# Side-chain swaps in a minibinder against an acyl carrier protein

The starting design is a helical minibinder of 89 residues, modelled with its first and third helices lying against an acyl carrier protein from Nocardiopsaceae.

Target sequence: MAEPLKMEEMVEIISTCAGVDTDPVTAATHTFEELGVDSLAVMGMVTEIEHRTGRRLAEGADSSPGPTDLLDLVNGTITKEA

Starting design: SAAREELLRLAGRAAEAAEAIAGSPELLKKFAEVFRRRLGGGASTLEEQERLLRAERRRINRALEGDPEEARRLLREFLEIAEEVARMQ

Here is the predicted structure of the unmutated complex.
Amino acid sequence: MAEPLKMEEMVEIISTCAGVDTDPVTAATHTFEELGVDSLAVMGMVTEIEHRTGRRLAEGADSSPGPTDLLDLVNGTITKEA
Amino acid sequence: SAAREELLRLAGRAAEAAEAIAGSPELLKKFAEVFRRRLGGGASTLEEQERLLRAERRRINRALEGDPEEARRLLREFLEIAEEVARMQ
């Protein structure tokens, strides 16, 4: 629980929640729109991340433009608690 | 933002159900049948059934961007269909 979420885990979550297969480099450099991940899927991803971490993500997490933005939001919360 | 939290919960359930349906030709067929009975239309081939699911997702996504009460209504309607599909197994 103390370790940051990694982009590899984000890619797995994208595959599971959105049905989109990608890789960490592509995910890190694209928006959800560019990856074909719709708003419904992003909301599903937020829910899954909250379940995995046991924490509520900030309001607006589901409006993140891309995987890097969401990852930074998730990890920023963990870092602040240290 | 209690209303936003409810919307997120509905969306999370709907996203999970949509992925389960999309991944199964059997569930897509059942989805199309339930959808036809409740809302009309027809989708006989796998391609048509996939298109039906995608069209419903687009409708939900459009509402999520601009009309949260409509989004909630569409999400509840989708979940009712998904629940009925699950009962057909």

On the binder's helix 1, R4 and E5 form salt bridges with target D62 and R56, respectively. Further along, L8 and A11 rest on target M43, A15 on target L40, and E19 on target C17 and A18. From helix 3, R57, N61 and L64 gather around target D38, S39 and L40.

All structures and binding effects described here are computed predictions, not experimental measurements. Each design is built from and compared with the current lead, initially the starting design.

## 1. R4N

This swap replaces binder R4, the salt-bridge partner of target D62. The variant's predicted affinity comes out about even with the starting design, which remains the lead. N4 makes no lasting contact with the target, so the bridge appears to contribute little.

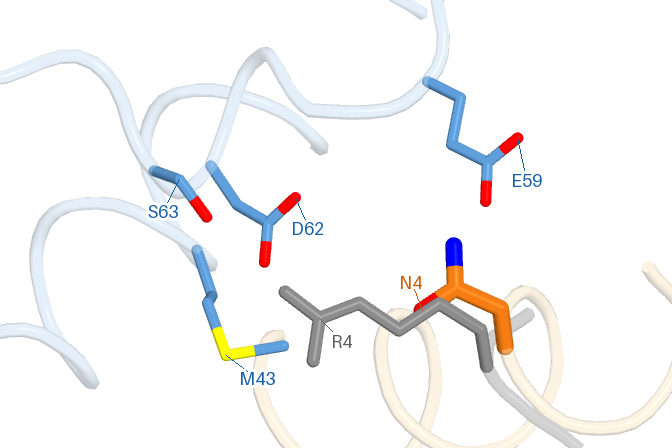
R4N near target E59 and D62, with the old side chain in gray, the new one in orange and target residues in blue. Dashes in these pictures mark polar contacts in a single prediction; only those that persist from model to model count as bonds in the text.

## 2. S1D/A15P/E19K

Binder S1 grazes target E59, A15 lies on target L40, and E19 lies along target C17 and A18. Predicted affinity goes down, and the swaps are dropped. D1 has no stable contact, P15 still meets target L40, and K19 hydrogen-bonds to the backbone of target T16. Proline may disturb helix 1, but its effect cannot be separated from those of the other swaps.

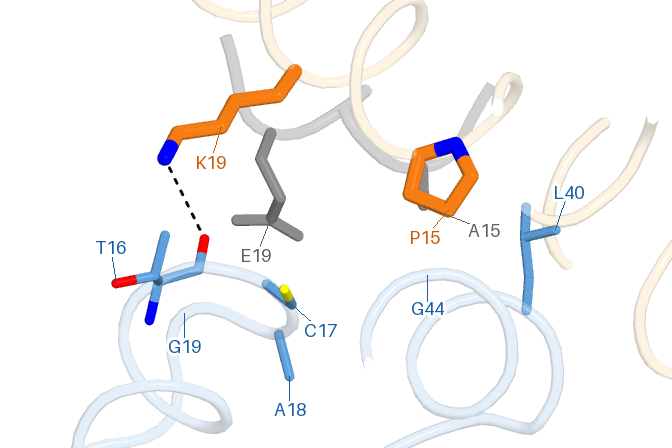
E19K and A15P beside target T16, C17, A18 and L40.

## 3. E5R

Here the charge is reversed at binder E5, which pairs with target R56. The swap produces tighter predicted binding and becomes the current lead. R5 forms a salt bridge with target E50 and lies against target R56, while binder E19 gains a hydrogen bond to the backbone of target G19. The new pairing seems to outweigh any repulsion between the neighbouring arginines.

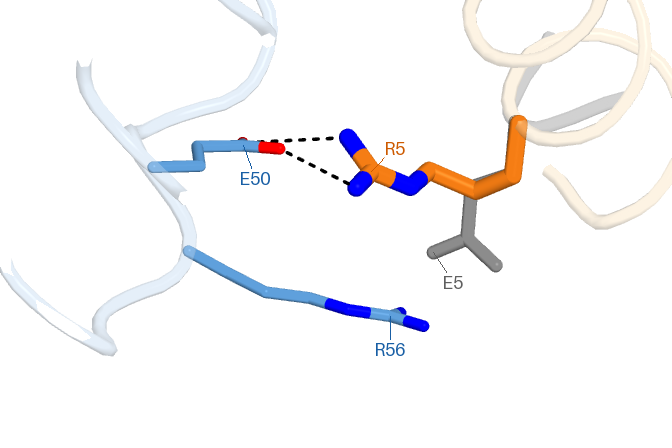
E5R with target E50 and R56.

## 4. R5Y/A11R/A15S

In the lead, binder R5 bridges to target E50, while A11 and A15 sit on target M43 and L40. Modelled affinity decreases sharply after these swaps, and none is kept. The binder can no longer be placed reliably on the target. Loss of the bridge and crowding by arginine at position 11 are both plausible causes, though neither is isolated.

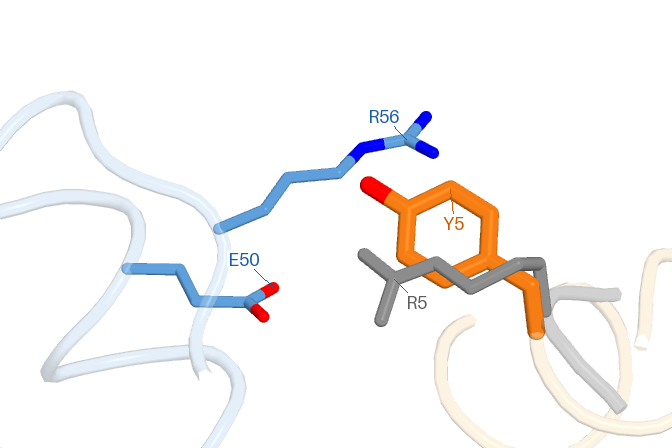
R5Y laid onto the earlier design's pose, with target E50 and R56.

## 5. I60F

Binder I60, on helix 3, makes a nonpolar contact with target L40. The phenylalanine variant comes out far behind the current lead in predicted affinity, so isoleucine stays. No dependable bound arrangement emerges. Both side chains are hydrophobic, which suggests that the larger, rigid ring does not fit the space available.

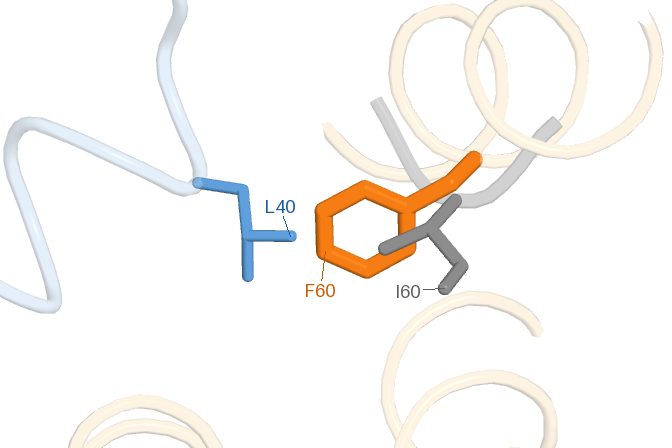
I60F superimposed on the earlier design's pose, beside target L40.

## 6. K29E/S44P/N61S

Binder K29 in helix 2 and S44 in a loop have no regular target partner, whereas N61 hydrogen-bonds to target D38 and the backbone of S39 and L40. Predicted affinity stays about the same, and the lead is unchanged. S61 gives up target D38 but retains the backbone bonds and rests against target S39. A small polar residue may therefore suffice here.

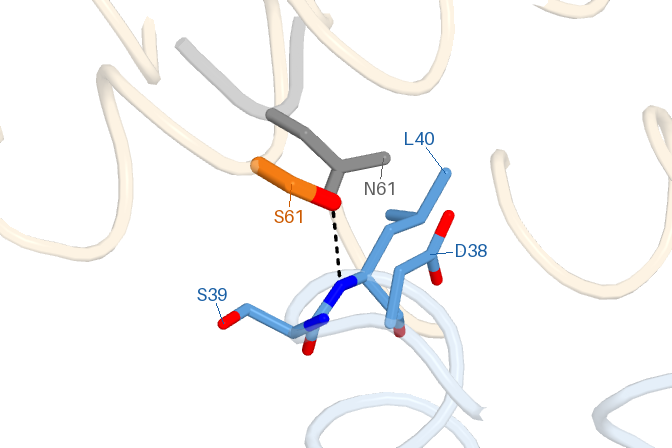
N61S with target D38, S39 and L40.

## 7. R57A

Binder R57 forms a salt bridge with target D38 and leans on target L40. Cutting it back to alanine produces much weaker predicted binding, and arginine is retained. A57 has no persistent hold on the target, and binder E19 also loses target A18. Arginine probably serves a double purpose, with its charged tip meeting the carboxylate and its long stem covering the leucine.

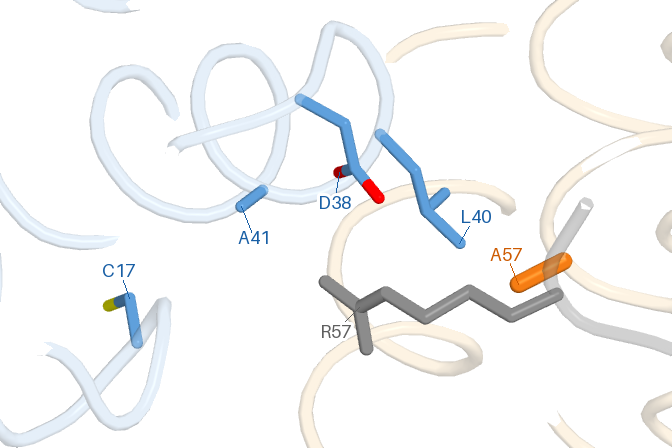
R57A with target C17, D38, L40 and A41.

## 8. G12H/E16R/G23R

These helix 1 positions are little used: G12 only brushes target G44 and T47, and E16 and G23 have no settled contacts. Computed affinity increases, and all three swaps join E5R in the current lead.

H12 fits against target G44, T47 and E48 and hydrogen-bonds to E48, with which R16 forms a salt bridge. R23 just reaches target S15, and binder A15 loses its contact with target L40. Filling the space above the glycine at position 12 and offering a positive charge to target E48 are likely benefits, but the credit belongs to the set.

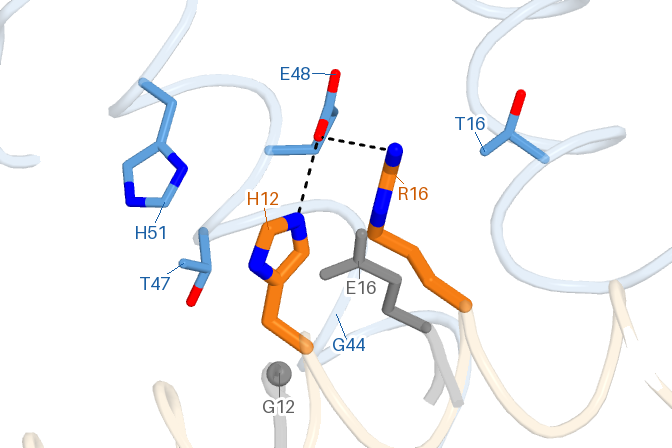
G12H and E16R facing target T16, G44, T47 and E48.

## 9. K30I

Binder K30 lies on helix 2 and has no sustained contact with the target. The variant comes out ahead in predicted affinity and is carried forward as the current lead. I30 does not engage the target either, so its contacts do not explain the gain. An effect on the binder's own packing is one possibility.

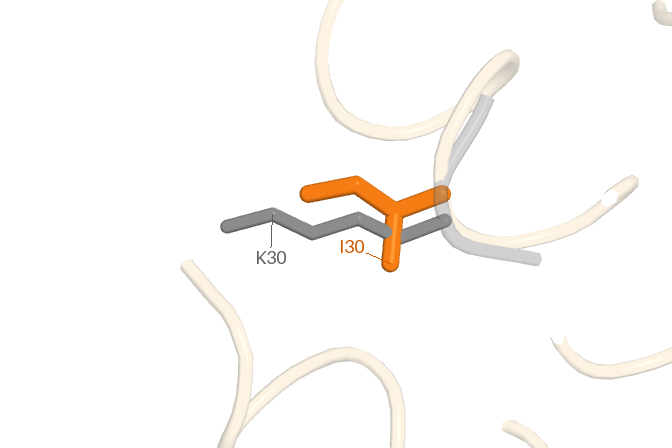
K30I, with no target residue near enough to be drawn.

## 10. E19D

Binder E19 stretches along target T16, C17, A18 and G19, where a helix gives way to a loop. Predicted affinity goes down steeply, and the swap is discarded. D19 only skims target T16 and G19. Binder A15 and R57 lose contacts with target C17, and R23 loses a hydrogen bond to target S15. Because the charge is unchanged, the shorter reach of aspartate is the likely cause.

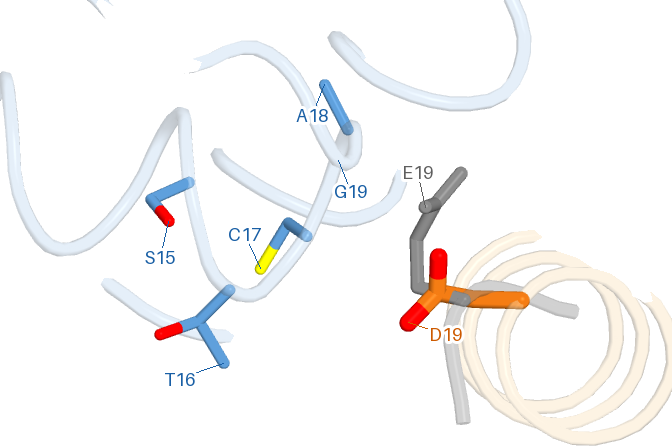
E19D alongside target S15 through G19.

## 11. N61F

This swap puts an aromatic ring in place of the binder amide that bonds to target D38 and the backbone of S39 and L40. It produces far weaker predicted binding and is not adopted. The model finds no convincing placement for the binder. Phenylalanine's side chain cannot supply those hydrogen bonds and is probably too bulky so near the target backbone.

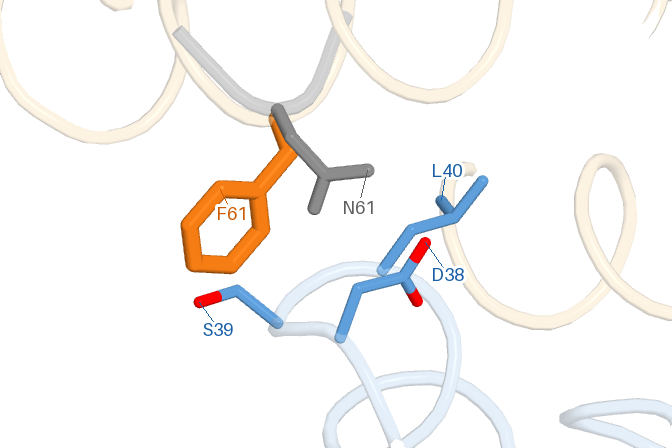
N61F overlaid on the earlier design's pose, with target D38, S39 and L40.

## 12. A15G

In the current lead, binder A15 rests against target C17. Expected affinity decreases when its methyl group is removed, so alanine stays. G15 has only a glancing contact with target L40. Binder E65 gains a hydrogen bond to target S39, but H12 and R16 lose contacts with target E48, and E19 with target C17. Glycine may both leave a gap and loosen this part of the helix.

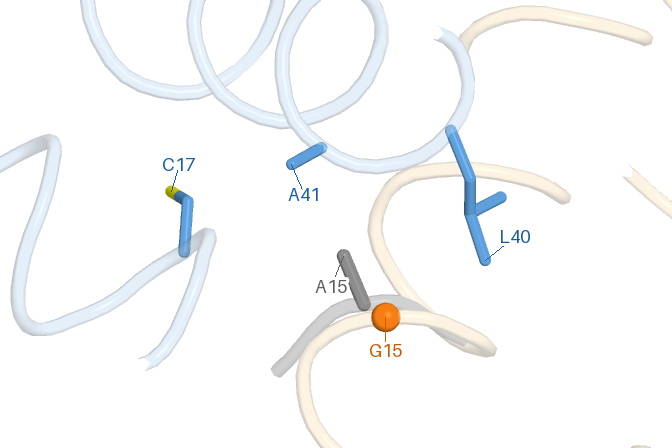
A15G near target C17, L40 and A41.

## 13. R5A/A15I/R16P

Binder R5 and R16 bridge to target E50 and E48, and A15 touches target C17. In predicted affinity this design falls far behind the lead and is set aside. Both bridges disappear, and binder E19 loses most of its packing, although I15 meets target C17, L40 and A41 and binder L75 settles on target L40. The added nonpolar contact apparently cannot offset the lost charge pairs and a proline within the helix; isoleucine's own effect is unresolved.

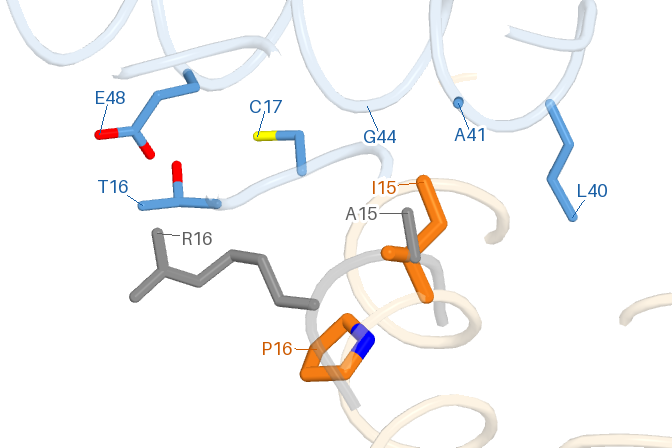
A15I and R16P with target T16, C17, L40, A41 and E48.

## 14. L7M/A14V/E19Q

Binder L7 lies on target M43, A14 scarcely reaches target L40, and E19 follows target T16 through G19. Predicted affinity is essentially unchanged, and the lead stands. M7 and Q19 preserve the old contacts, V14 rests on target L40, and binder R4 gains a salt bridge with target E59. Taken with E19D, this suggests that length matters more than charge at position 19, although the accompanying swaps could mask a cost.

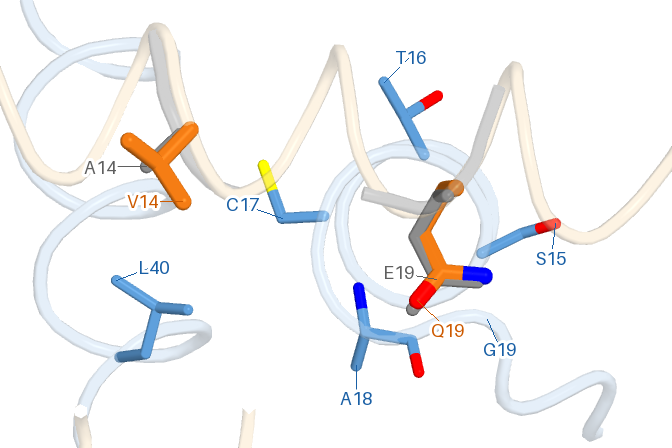
E19Q and A14V beside target S15 through G19 and L40.

## 15. N61H

Histidine now replaces binder N61, the hydrogen-bond partner of target D38, S39 and L40. The result is weaker predicted binding, and asparagine is kept. H61 bonds to target S39 and lies against D38, but its hydrogen bonds do not extend to target D38 or L40. With serine apparently tolerated and phenylalanine much more damaging, the site seems to favor small, polar side chains.

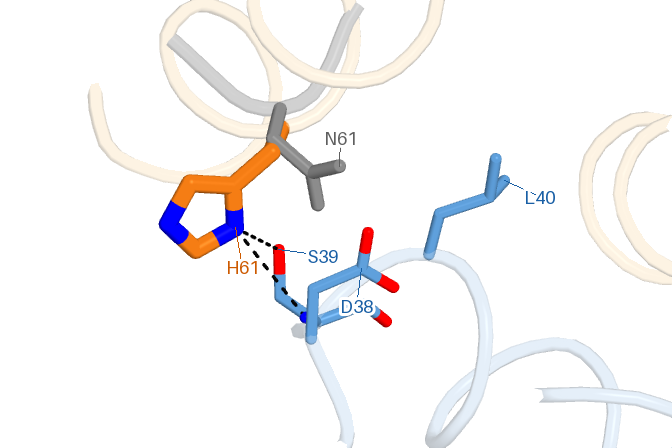
N61H with target D38, S39 and L40.

## 16. R4Y/R23L/L75D

Binder R4 pairs with target D62, R23 hydrogen-bonds to target S15, and L75 on helix 4 lightly touches target L40. Computed affinity decreases greatly, and the swaps are rejected. The bound arrangement is too uncertain to assign new contacts. Since R4N was tolerated, suspicion falls more on the lost R23 bonds or the new charge at position 75, but no single swap can be blamed.

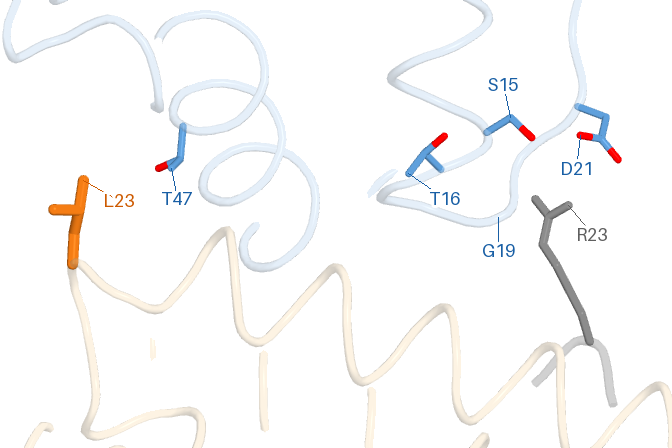
R23L placed on the earlier design's pose, near target S15, T16, G19 and D21.

## 17. R57H

Besides engaging target D38 and L40, binder R57 in this lead hydrogen-bonds to the backbone of target C17. The histidine variant comes out far behind in modelled affinity and is not retained. H57 still touches target L40 and hydrogen-bonds to D38, but the salt bridge and backbone bond are gone. Binder A15, E19 and R23 also lose contacts. As with R57A, arginine's length and positive charge appear hard to replace.

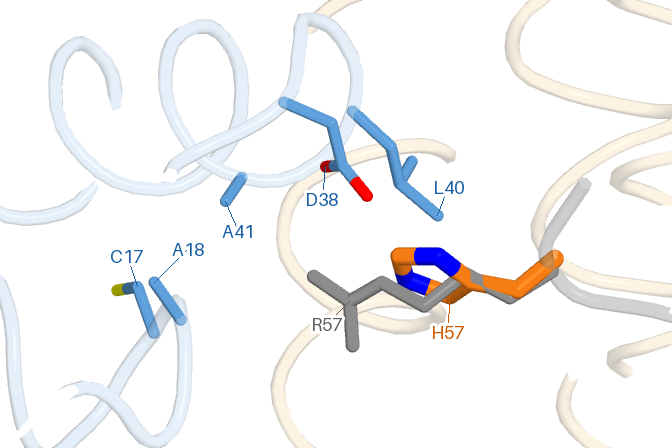
R57H among target C17, A18, D38, L40 and A41.

## 18. L75H

Binder L75 makes only marginal contact with target L40. Predicted affinity drops steeply with histidine, and leucine remains. No reliable complex is obtained, and so slight a contact does not account for the loss. Leucine may support the binder's hydrophobic packing beside the interface, which would also fit the design containing L75D.

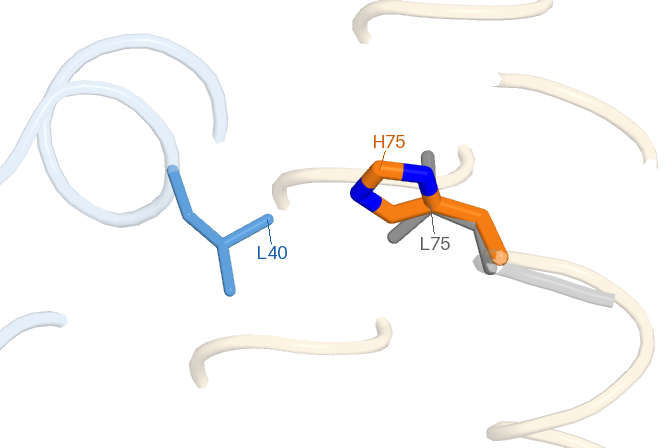
L75H mapped onto the earlier design's pose, next to target L40.

## The final design and what the target favors

The best design overall is design 9, which carries E5R/G12H/E16R/G23R/K30I. It is predicted to bind far better than the starting design, and its interface is modelled with confidence.

Final design: SAARRELLRLAHRAARAAEAIARSPELLKIFAEVFRRRLGGGASTLEEQERLLRAERRRINRALEGDPEEARRLLREFLEIAEEVARMQ

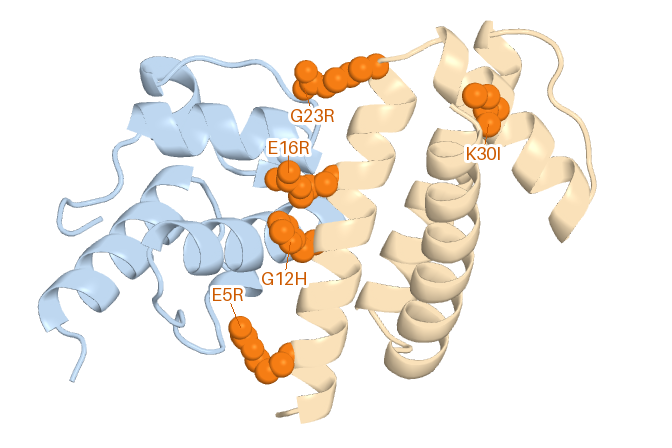
The whole final complex, with the target in pale blue, the binder in pale orange and side chains that differ from the start as orange spheres.

The predictions favor a nonpolar centre over target L40 and M43, supplied by binder L7, L8, A11, I60 and L64. Beside it, target D38 and the nearby backbone are best served by arginine at binder position 57 and a small hydrogen-bonding residue at 61, either asparagine or probably serine. Near target C17, they favor alanine at binder position 15 and a side chain as long as glutamate or glutamine at 19.

Along helix 1, predicted binding benefits from answering the target's acidic residues. Binder R5 pairs with target E50, while H12 and R16 engage target E48 in a set that also brings R23 to target S15. Binder R4 appears replaceable, whereas I30 and L75 matter despite little or no direct contact.

The predictions argue against rings at binder positions 60 and 61, shorter residues at 19 and 57, glycine at 15 and polar residues at 75. Proline within helix 1 also looks unfavorable, although it appears only in combination with other swaps.